# Reading a helical minibinder against penicillinase repressor, one mutation at a time

Target, penicillinase repressor from Micromonospora (possibly one domain of it): MTRLGDLERAVMDVLWDTVPATSGGVTVREVAEALDGRELAYTTVMTVLDRLAGKGMVQREREGRAWRYRAAASREAHIAQLMLDALDLGGSRDAALVRFARSVTGTEADVLRAALGAEAGLTAPTTAPAAQPATGPAGADGATDR

Starting binder, a 67-residue minibinder: SLSNLSSEEKIRYILALALIEYARFIVAMDKAGGDEEKKKEVIKRFDAQKKALKKYAKKILAEDDDQ

Co-folded model of the target and the binder:
Amino acid sequence: MTRLGDLERAVMDVLWDTVPATSGGVTVREVAEALDGRELAYTTVMTVLDRLAGKGMVQREREGRAWRYRAAASREAHIAQLMLDALDLGGSRDAALVRFARSVTGTEADVLRAALGAEAGLTAPTTAPAAQPATGPAGADGATDR
Amino acid sequence: SLSNLSSEEKIRYILALALIEYARFIVAMDKAGGDEEKKKEVIKRFDAQKKALKKYAKKILAEDDDQ
């Protein structure tokens, strides 16, 4: 990957970390202001947003009198999709899962046992990177991206 | 094959399966957005997948206890 990947990530972090005031997201100016410590030109931020939109990572919507930008998927969904894609990349999903199983710790296994026995703690999805939280959704599954 | 896995490794394999189903759920819930009917369908399917995984886990772990 390239230096452009780093700036693209910084822009995505702004989009993911900004609490949307409206359903449409944020403006180029708001992104540039959030990145003010990088001293980026307004046009650079707009160019990166356009590139991310071309990759399908950002959507643009007209809301009110301004164009606003938002991440096409939440940070958690983006990471989840990367994990699913990586499992398909190796040619043998079962082999990859067996190797993952051999690499996890006994603590992670204890968490699984507790979760399968308790179940009730499923909530918002904040857990995949932390290997624990009960943010798991109560009773949903992937219907659209199978 | 799973027959090559120790009891501890079988538990970890089940964890990996659970994480994958959770990842699928995260993606599907995100795609449903504000569509409450789609959200309900996604949740129902995840509940079904969790139940299936729990049955599978109990079967595998019970086979080890019989040893």
């Amino acid at each position: 990957m390239t230096r452009l990947g780093d700036l693209e990530r910084a822009v995505m972090d702004v989009l993911w970390d900004t609490v949307p005031a409206t359903s449409g997201g944020v403006t180029v100016r708001e992104v540039a202001e959030a990145l003010d410590g990088r001293e980026l030109a307004y046009t650079t931020v707009m160019t990166v947003l356009d590139r991310l939109a071309g990759k399908g990572m950002v959507q643009r919507e007209r809301e009110g009198r301004a164009w606003r930008y938002r991440a096409a998927a939440s940070r958690e969904a983006h990471i989840a999709q990367l994990m699913l894609d990586a499992l398909d990349l190796g040619g043998s999903r079962d082999a990859a899962l067996v190797r993952f199983a051999r690499s996890v710790t006994g603590t992670e296994a204890d968490v699984l046992r507790a979760a399968l026995g308790a179940e009730a703690g499923l909530t918002a999805p904040t857990t995949a990177p932390a290997a624990q939280p009960a943010t798991g959704p109560a009773g949903a599954d992937g219907a659209t991206d199978r | 094959s799973l027959s090559n896995l120790s009891s501890e490794e079988k538990i970890r394999y089940i964890l990996a399966l659970a994480l994958i189903e959770y990842a699928r759920f995260i993606v599907a819930m995100d795609k449903a957005g504000g569509d409450e009917e789609k959200k309900k369908e996604v949740i129902k399917r995840f509940d079904a997948q969790k139940k299936a995984l729990k049955k599978y886990a109990k079967k595998i772990l019970a086979e080890d206890d019989d040893q």

Residues are numbered along each chain as shown. Proteins of this family are repressors that control beta-lactamase genes. Every structure and every effect on binding below came out of a prediction model; none of it was measured.

The site is mostly helical and mixes greasy and charged patches. In the starting model, the binder's first helix did nearly all the work. Its Tyr13, Ala16, Leu19 and Ile20 lay along the target's Leu87, Leu97 and Phe100, while Ala23, Ile26 and Val27 covered the target's Glu76, Ala77, Ala80, Gln81 and Leu84. Polar contacts sat around that strip: the binder's Glu9 paired with the target's Arg102, Arg12 hydrogen-bonded to the backbone of Val104, and Asp30 hydrogen-bonded to Ser74. From the second helix, only Lys54 reached over, to the target's Glu119.

Each mutation below was made on the current lead, meaning the best design up to that point.

## Step 1: alanine in place of Lys40

For the binder, alanine in place of Lys40 was predicted to make it bind the target no differently, so the current lead stayed as it was. Position 40 is in the second helix and had no steady contact with the target, either as lysine or as alanine. The modelled binder shifted somewhat on the target, but removing a long charged side chain here probably cost little because it had no partner there.

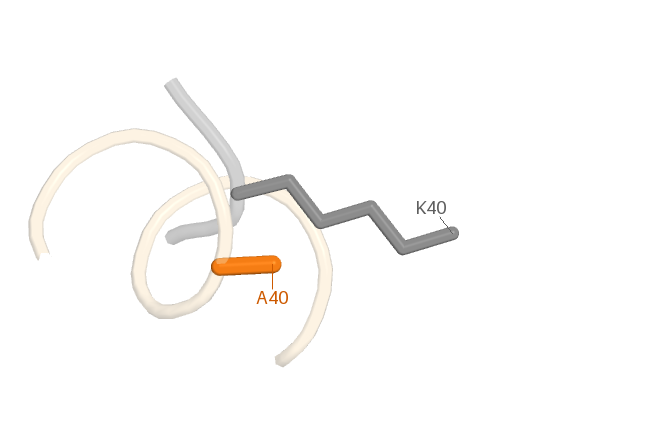
Alanine in place of Lys40, with the old side chain in gray and the new one in orange; no target residue is close enough to be drawn in blue. In every panel, a dashed line is a polar contact in that particular model; the description keeps to bonds found in a majority of the models.

## Step 2: valine in place of Ile43

Expected effect on affinity of valine in place of Ile43: none. The current lead was kept. This second-helix residue also had no steady target contact before or after, although the pose moved again. Valine is only slightly smaller than isoleucine and just as nonpolar, so a neutral prediction is unsurprising.

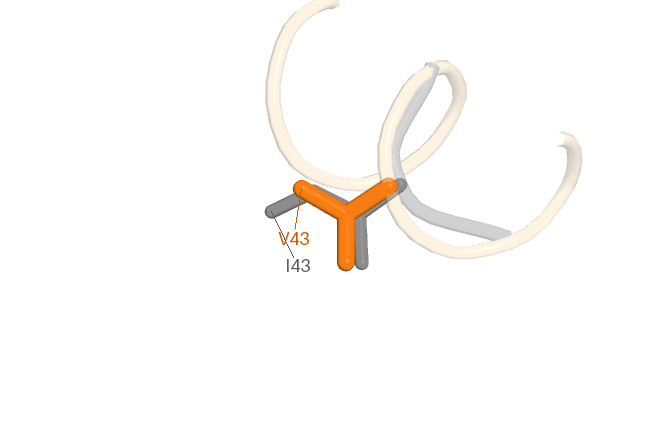
Valine in place of Ile43, with the old binder laid onto the new pose and no target residue close enough to be drawn.

## Step 3: methionine in place of Ile11 and proline in place of Leu19

Against the current lead, methionine in place of Ile11 together with proline in place of Leu19 was predicted to leave a poorer binder, and the pair was dropped. Both positions are in the first helix. Ile11 had only grazed the target's Arg113, while Leu19 had rested against the target's Phe100. Neither new side chain could be placed with confidence. Proline fits poorly inside a helix, which may be part of the reason, but the two mutations came together and can't be separated.

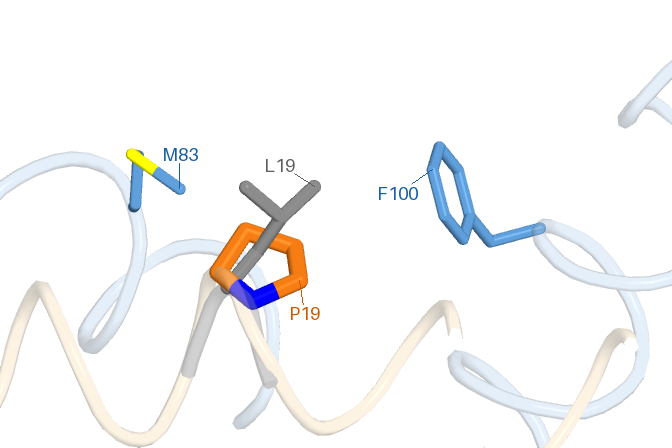
Proline in place of Leu19, near the target's Met83 and Phe100.

## Step 4: arginine in place of Tyr22

For the binder, arginine in place of Tyr22 was predicted to make it bind the target far better, and this became the current lead. Tyr22, in the first helix, had no steady contact with the target. Arg22 formed a salt bridge with the target's Glu119, hydrogen-bonded to the backbone of Ala115 and lay against Leu116. The pose shifted too, bringing the binder's Leu15 onto the target's Leu116, Leu53 onto Ala120 and Lys54 onto Gly121. A likely reason is that a long, positively charged side chain suits a spot next to a glutamate.

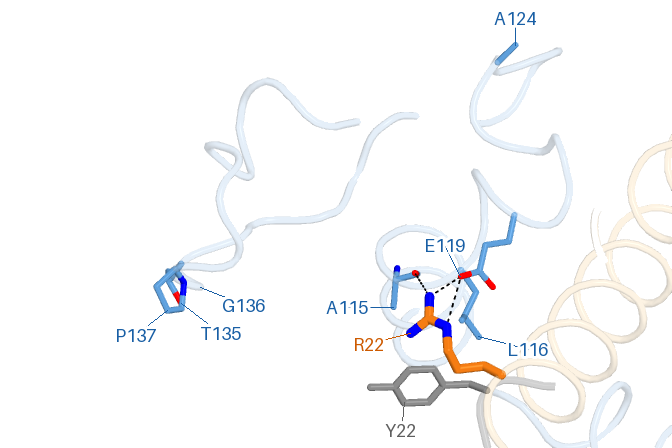
Arginine in place of Tyr22, with the target's Ala115, Leu116 and Glu119 among the residues drawn.

## Step 5: asparagine in place of Arg22

Expected effect on affinity of asparagine in place of Arg22: strongly detrimental. The current lead kept its arginine. Asn22 only brushed the target's Glu119, and the salt bridge, the hydrogen bond to Ala115 and the contact with Leu116 all went. The pose moved as well, and the binder's Leu15 and Ala18 lost their hold on the target's Leu116. Asparagine is shorter and uncharged, so it presumably could not replace what arginine did beside Glu119.

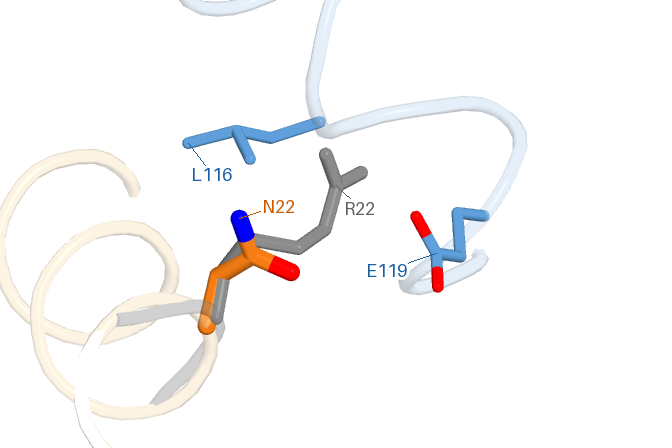
Asparagine in place of Arg22, with the old binder laid onto the new pose and the target's Leu116 and Glu119 drawn.

## Step 6: asparagine in place of Val27

Against the current lead, asparagine in place of Val27 was predicted to leave a much poorer binder, so valine stayed. Val27 sits in the first helix, where it covered the target's Ala80 and Gln81. Asn27 hydrogen-bonded to Gln81 but gave up the nonpolar contact with Ala80. The likely reading is that a polar side chain is a bad trade in this greasy stretch, even with a hydrogen bond in return.

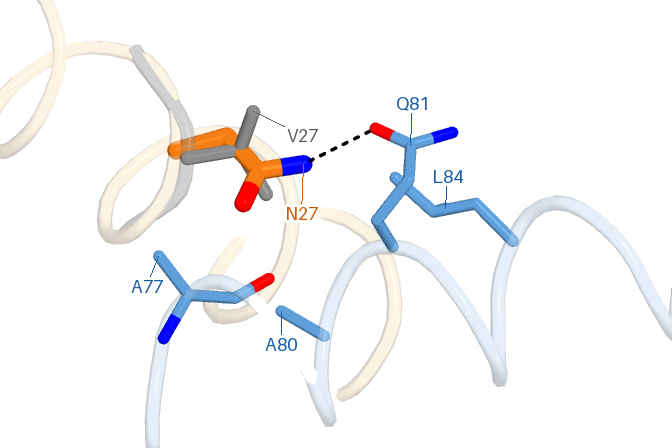
Asparagine in place of Val27, near the target's Ala77, Ala80, Gln81 and Leu84.

## Step 7: lysine in place of Arg24 and proline in place of Glu36

For the binder, lysine in place of Arg24 together with proline in place of Glu36 was predicted to make it bind the target no differently, and the current lead stood. In the first helix, Arg24 lay against the target's Leu84 with its positive charge close to that of the target's Arg93. Lys24 did the same, which fits two long side chains of equal charge. Position 36, in the second helix, had no steady target contact with either residue.

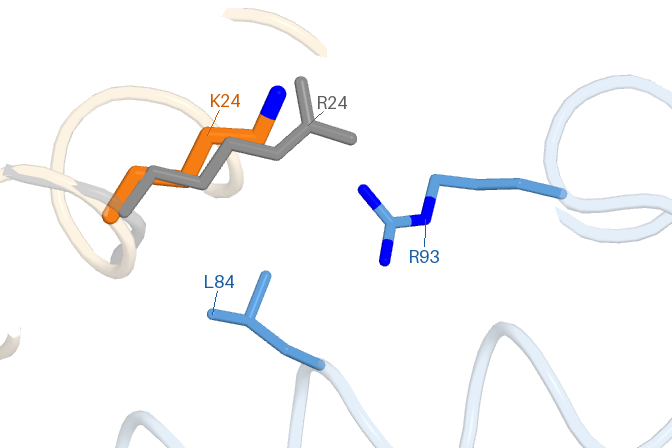
Lysine in place of Arg24, near the target's Leu84 and Arg93.

## Step 8: serine in place of Asn4

Expected effect on affinity of serine in place of Asn4: none. The current lead was unchanged. Residue 4 is in the loop before the first helix, where Asn4 made only marginal contact with the target's Arg102. Ser4 hydrogen-bonded to that arginine, yet the prediction did not move. Both side chains are small and polar, so one hydrogen bond at this edge may simply count for little.

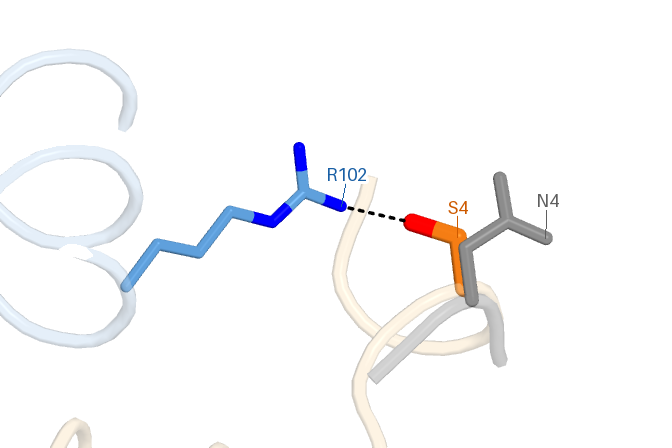
Serine in place of Asn4, near the target's Arg102.

## Step 9: glutamate in place of Asp65

Against the current lead, glutamate in place of Asp65 was predicted to leave an essentially unchanged binder, and it was not carried forward. Position 65 is in the loop at the binder's far end, with no steady target contact before or after. The charge also stayed the same, leaving little reason to expect a difference.

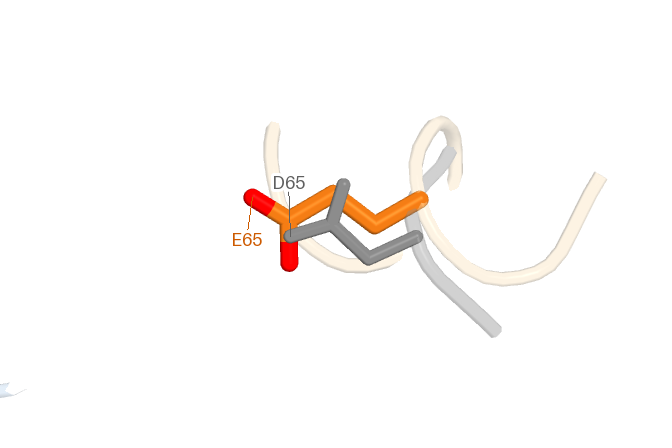
Glutamate in place of Asp65, with no target residue close enough to be drawn.

## Step 10: leucine in place of Ala23 and serine in place of Asp64

For the binder, leucine in place of Ala23 together with serine in place of Asp64 was predicted to make it bind the target better, and the pair became the current lead. Ala23, in the first helix, had touched the target's Ala80 and Leu84; Leu23 kept both and added Met83. Elsewhere, the binder's Arg12 lost contact with Ala109 and Leu19 with Met83. Position 64, near the end of the second helix, had no steady target contact either way. The larger nonpolar side chain at 23 is the more plausible source of the gain, but neither mutation was tried alone.

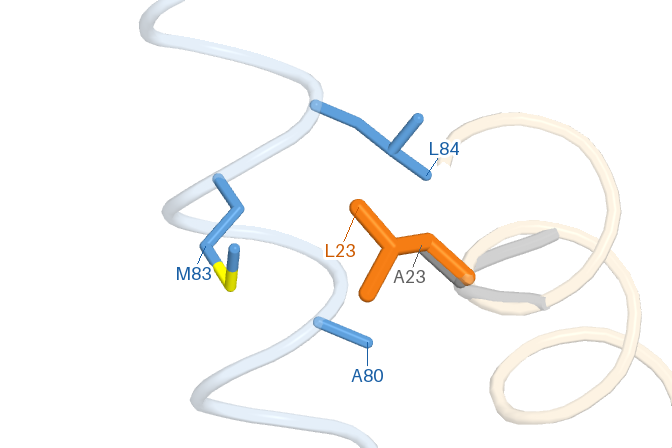
Leucine in place of Ala23, near the target's Ala80, Met83 and Leu84.

## Step 11: serine in place of Asn4

Expected effect on affinity of serine in place of Asn4, now on the new lead: none. The lead kept its asparagine. This time Asn4 already hydrogen-bonded to the target's Arg102 through its own backbone, while Ser4 did so through its side chain. The binder's Arg12 also regained contact with the target's Ala109. One hydrogen bond to Arg102 replaced another, which fits the flat prediction.

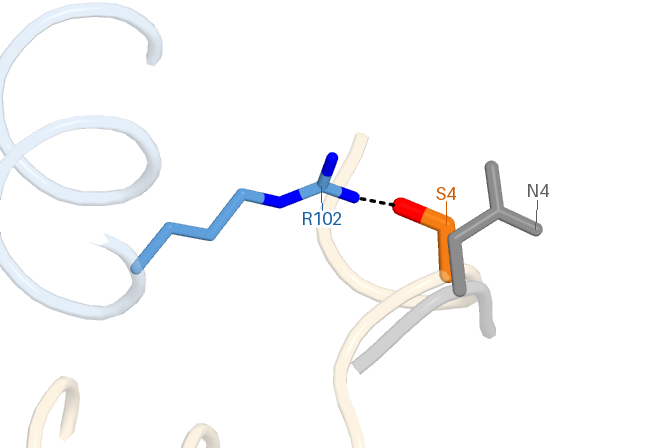
Serine in place of Asn4 on the newer lead, near the target's Arg102.

## Step 12: valine in place of Ile20

Against the current lead, valine in place of Ile20 was predicted to leave a better binder, and it became the new lead. Ile20, in the first helix, had touched the target's Leu87 and Leu97; Val20 kept only Leu97. The contacts therefore don't explain the gain. All they show is that a slightly smaller nonpolar side chain was accepted here.

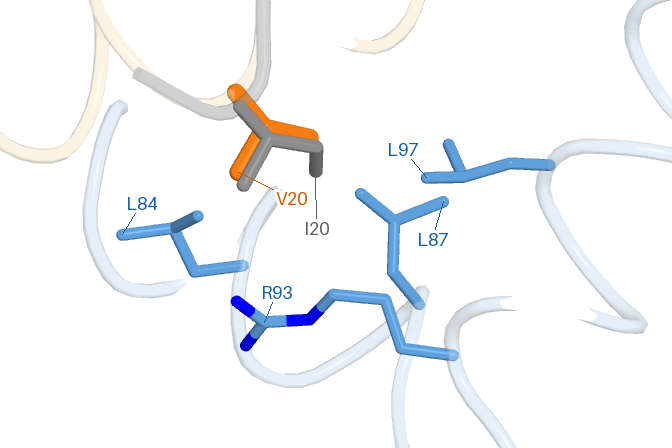
Valine in place of Ile20, near the target's Leu84, Leu87, Arg93 and Leu97.

## Step 13: aspartate in place of Ala16

For the binder, aspartate in place of Ala16 was predicted to make it bind the target far worse, so alanine was kept. Ala16 sits in the first helix and had nestled against the target's Leu97 and Phe100. Asp16 could not be placed reliably. The probable reason is that a negative charge has no suitable company beside a leucine and a phenylalanine.

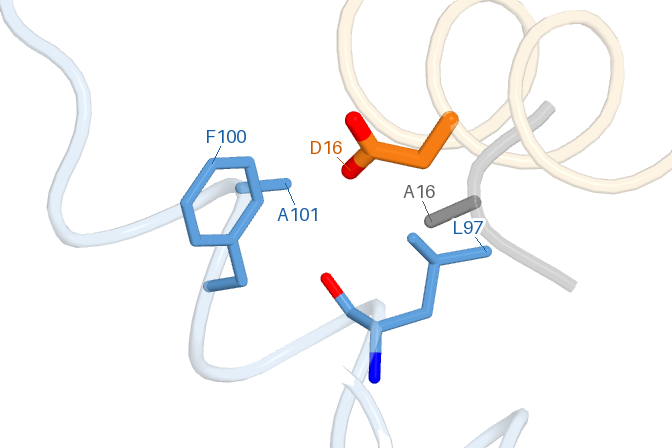
Aspartate in place of Ala16, near the target's Leu97, Phe100 and Ala101.

## Step 14: glutamate in place of Asp65

Expected effect on affinity of glutamate in place of Asp65 on this lead: none. The current lead stayed. As on the earlier lead, residue 65 had no steady contact with the target in either form, and one acidic side chain had replaced another.

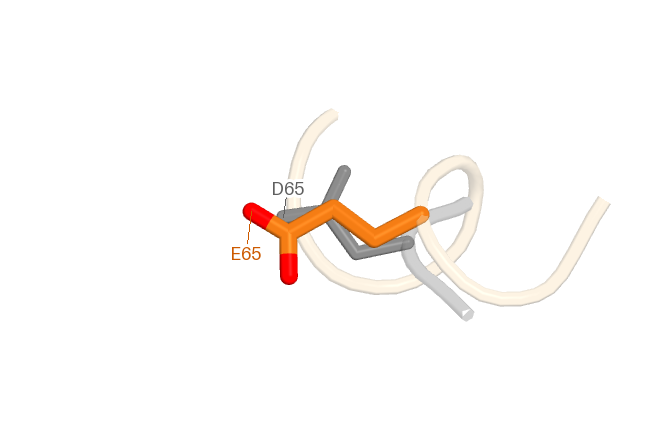
Glutamate in place of Asp65 on the newer lead, with no target residue close enough to be drawn.

## Step 15: lysine in place of Arg24

Against the current lead, lysine in place of Arg24 was predicted to leave an essentially unchanged binder, and arginine was retained. This time the swap was made alone. The pose shifted, but Lys24 still lay along the target's Leu84 with its charge close to Arg93, just as Arg24 had. The two side chains again looked interchangeable, probably because both are long and positive.

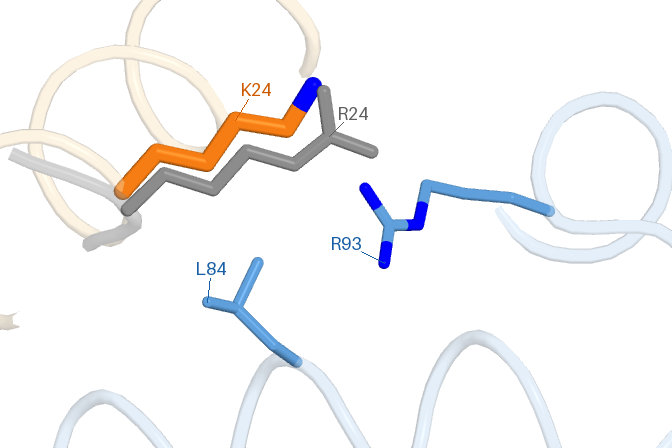
Lysine in place of Arg24 on the newer lead, near the target's Leu84 and Arg93.

## Step 16: isoleucine in place of Leu23 and glutamate in place of Arg24

For the binder, isoleucine in place of Leu23 together with glutamate in place of Arg24 was predicted to make it bind the target far worse, and the current lead stood. Ile23 kept contact with the target's Ala80, Met83 and Leu84. Glu24 still touched Leu84 and swapped a clash of like charges for a salt bridge with Arg93. But the pose shifted: the binder's Ile26 lost Glu76 and Ala77, and Val27 lost Gln81. Those losses may outweigh the new salt bridge, though the pair can't be split into separate effects.

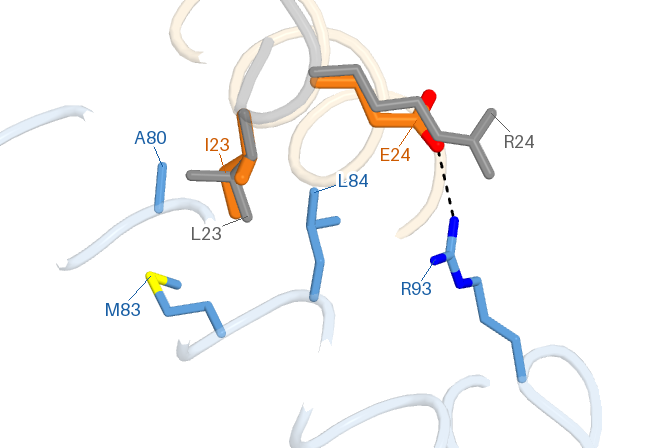
Isoleucine in place of Leu23 and glutamate in place of Arg24, near the target's Ala80, Met83, Leu84 and Arg93.

## The overall best

The best design was the lead from step 12, predicted to bind far better than the start. It carries valine at 20, arginine at 22, leucine at 23 and serine at 64.

Final binder: SLSNLSSEEKIRYILALALVERLRFIVAMDKAGGDEEKKKEVIKRFDAQKKALKKYAKKILAESDDQ

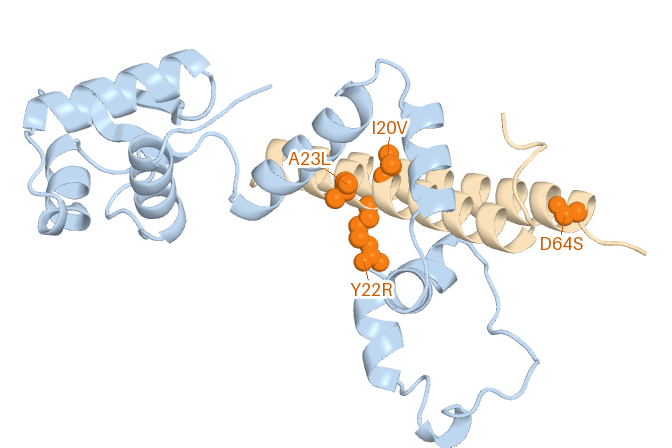
The whole final complex, with the target in pale blue, the binder in pale orange and the side chains that differ from the start as orange spheres.

## What this target wants from a binder

The predictions favor a first helix that presents a nonpolar face with charged side chains at chosen points. Position 22 is the clearest case: arginine, beside the target's Glu119 and Leu116, was predicted to do far better than either tyrosine or asparagine.

Along the greasy strip, position 16 favors a small nonpolar residue over aspartate, and position 27 favors valine over asparagine. Position 20 favors valine over isoleucine, for reasons the contacts don't show. Leucine at 23 looks good against Ala80, Met83 and Leu84, but both tests there were paired with another mutation. Proline at 19 is best avoided, with the same caveat.

Position 24 takes arginine or lysine equally well, despite the nearby Arg93. Glutamate there made a salt bridge, yet its pair was predicted to be far worse, so fixing one charge is no guarantee if neighboring contacts slip.

Arg12, Tyr13, Leu15, Ile26 and Asp30 also touch the target in the final model. They were never varied, so their importance is only suggested. Asparagine and serine were equivalent at position 4, and changes at 40, 43 and 65, away from the target, made no predicted difference. The predictions favor spending mutations on the helix face that meets the target and keeping polar or negatively charged side chains out of its nonpolar center.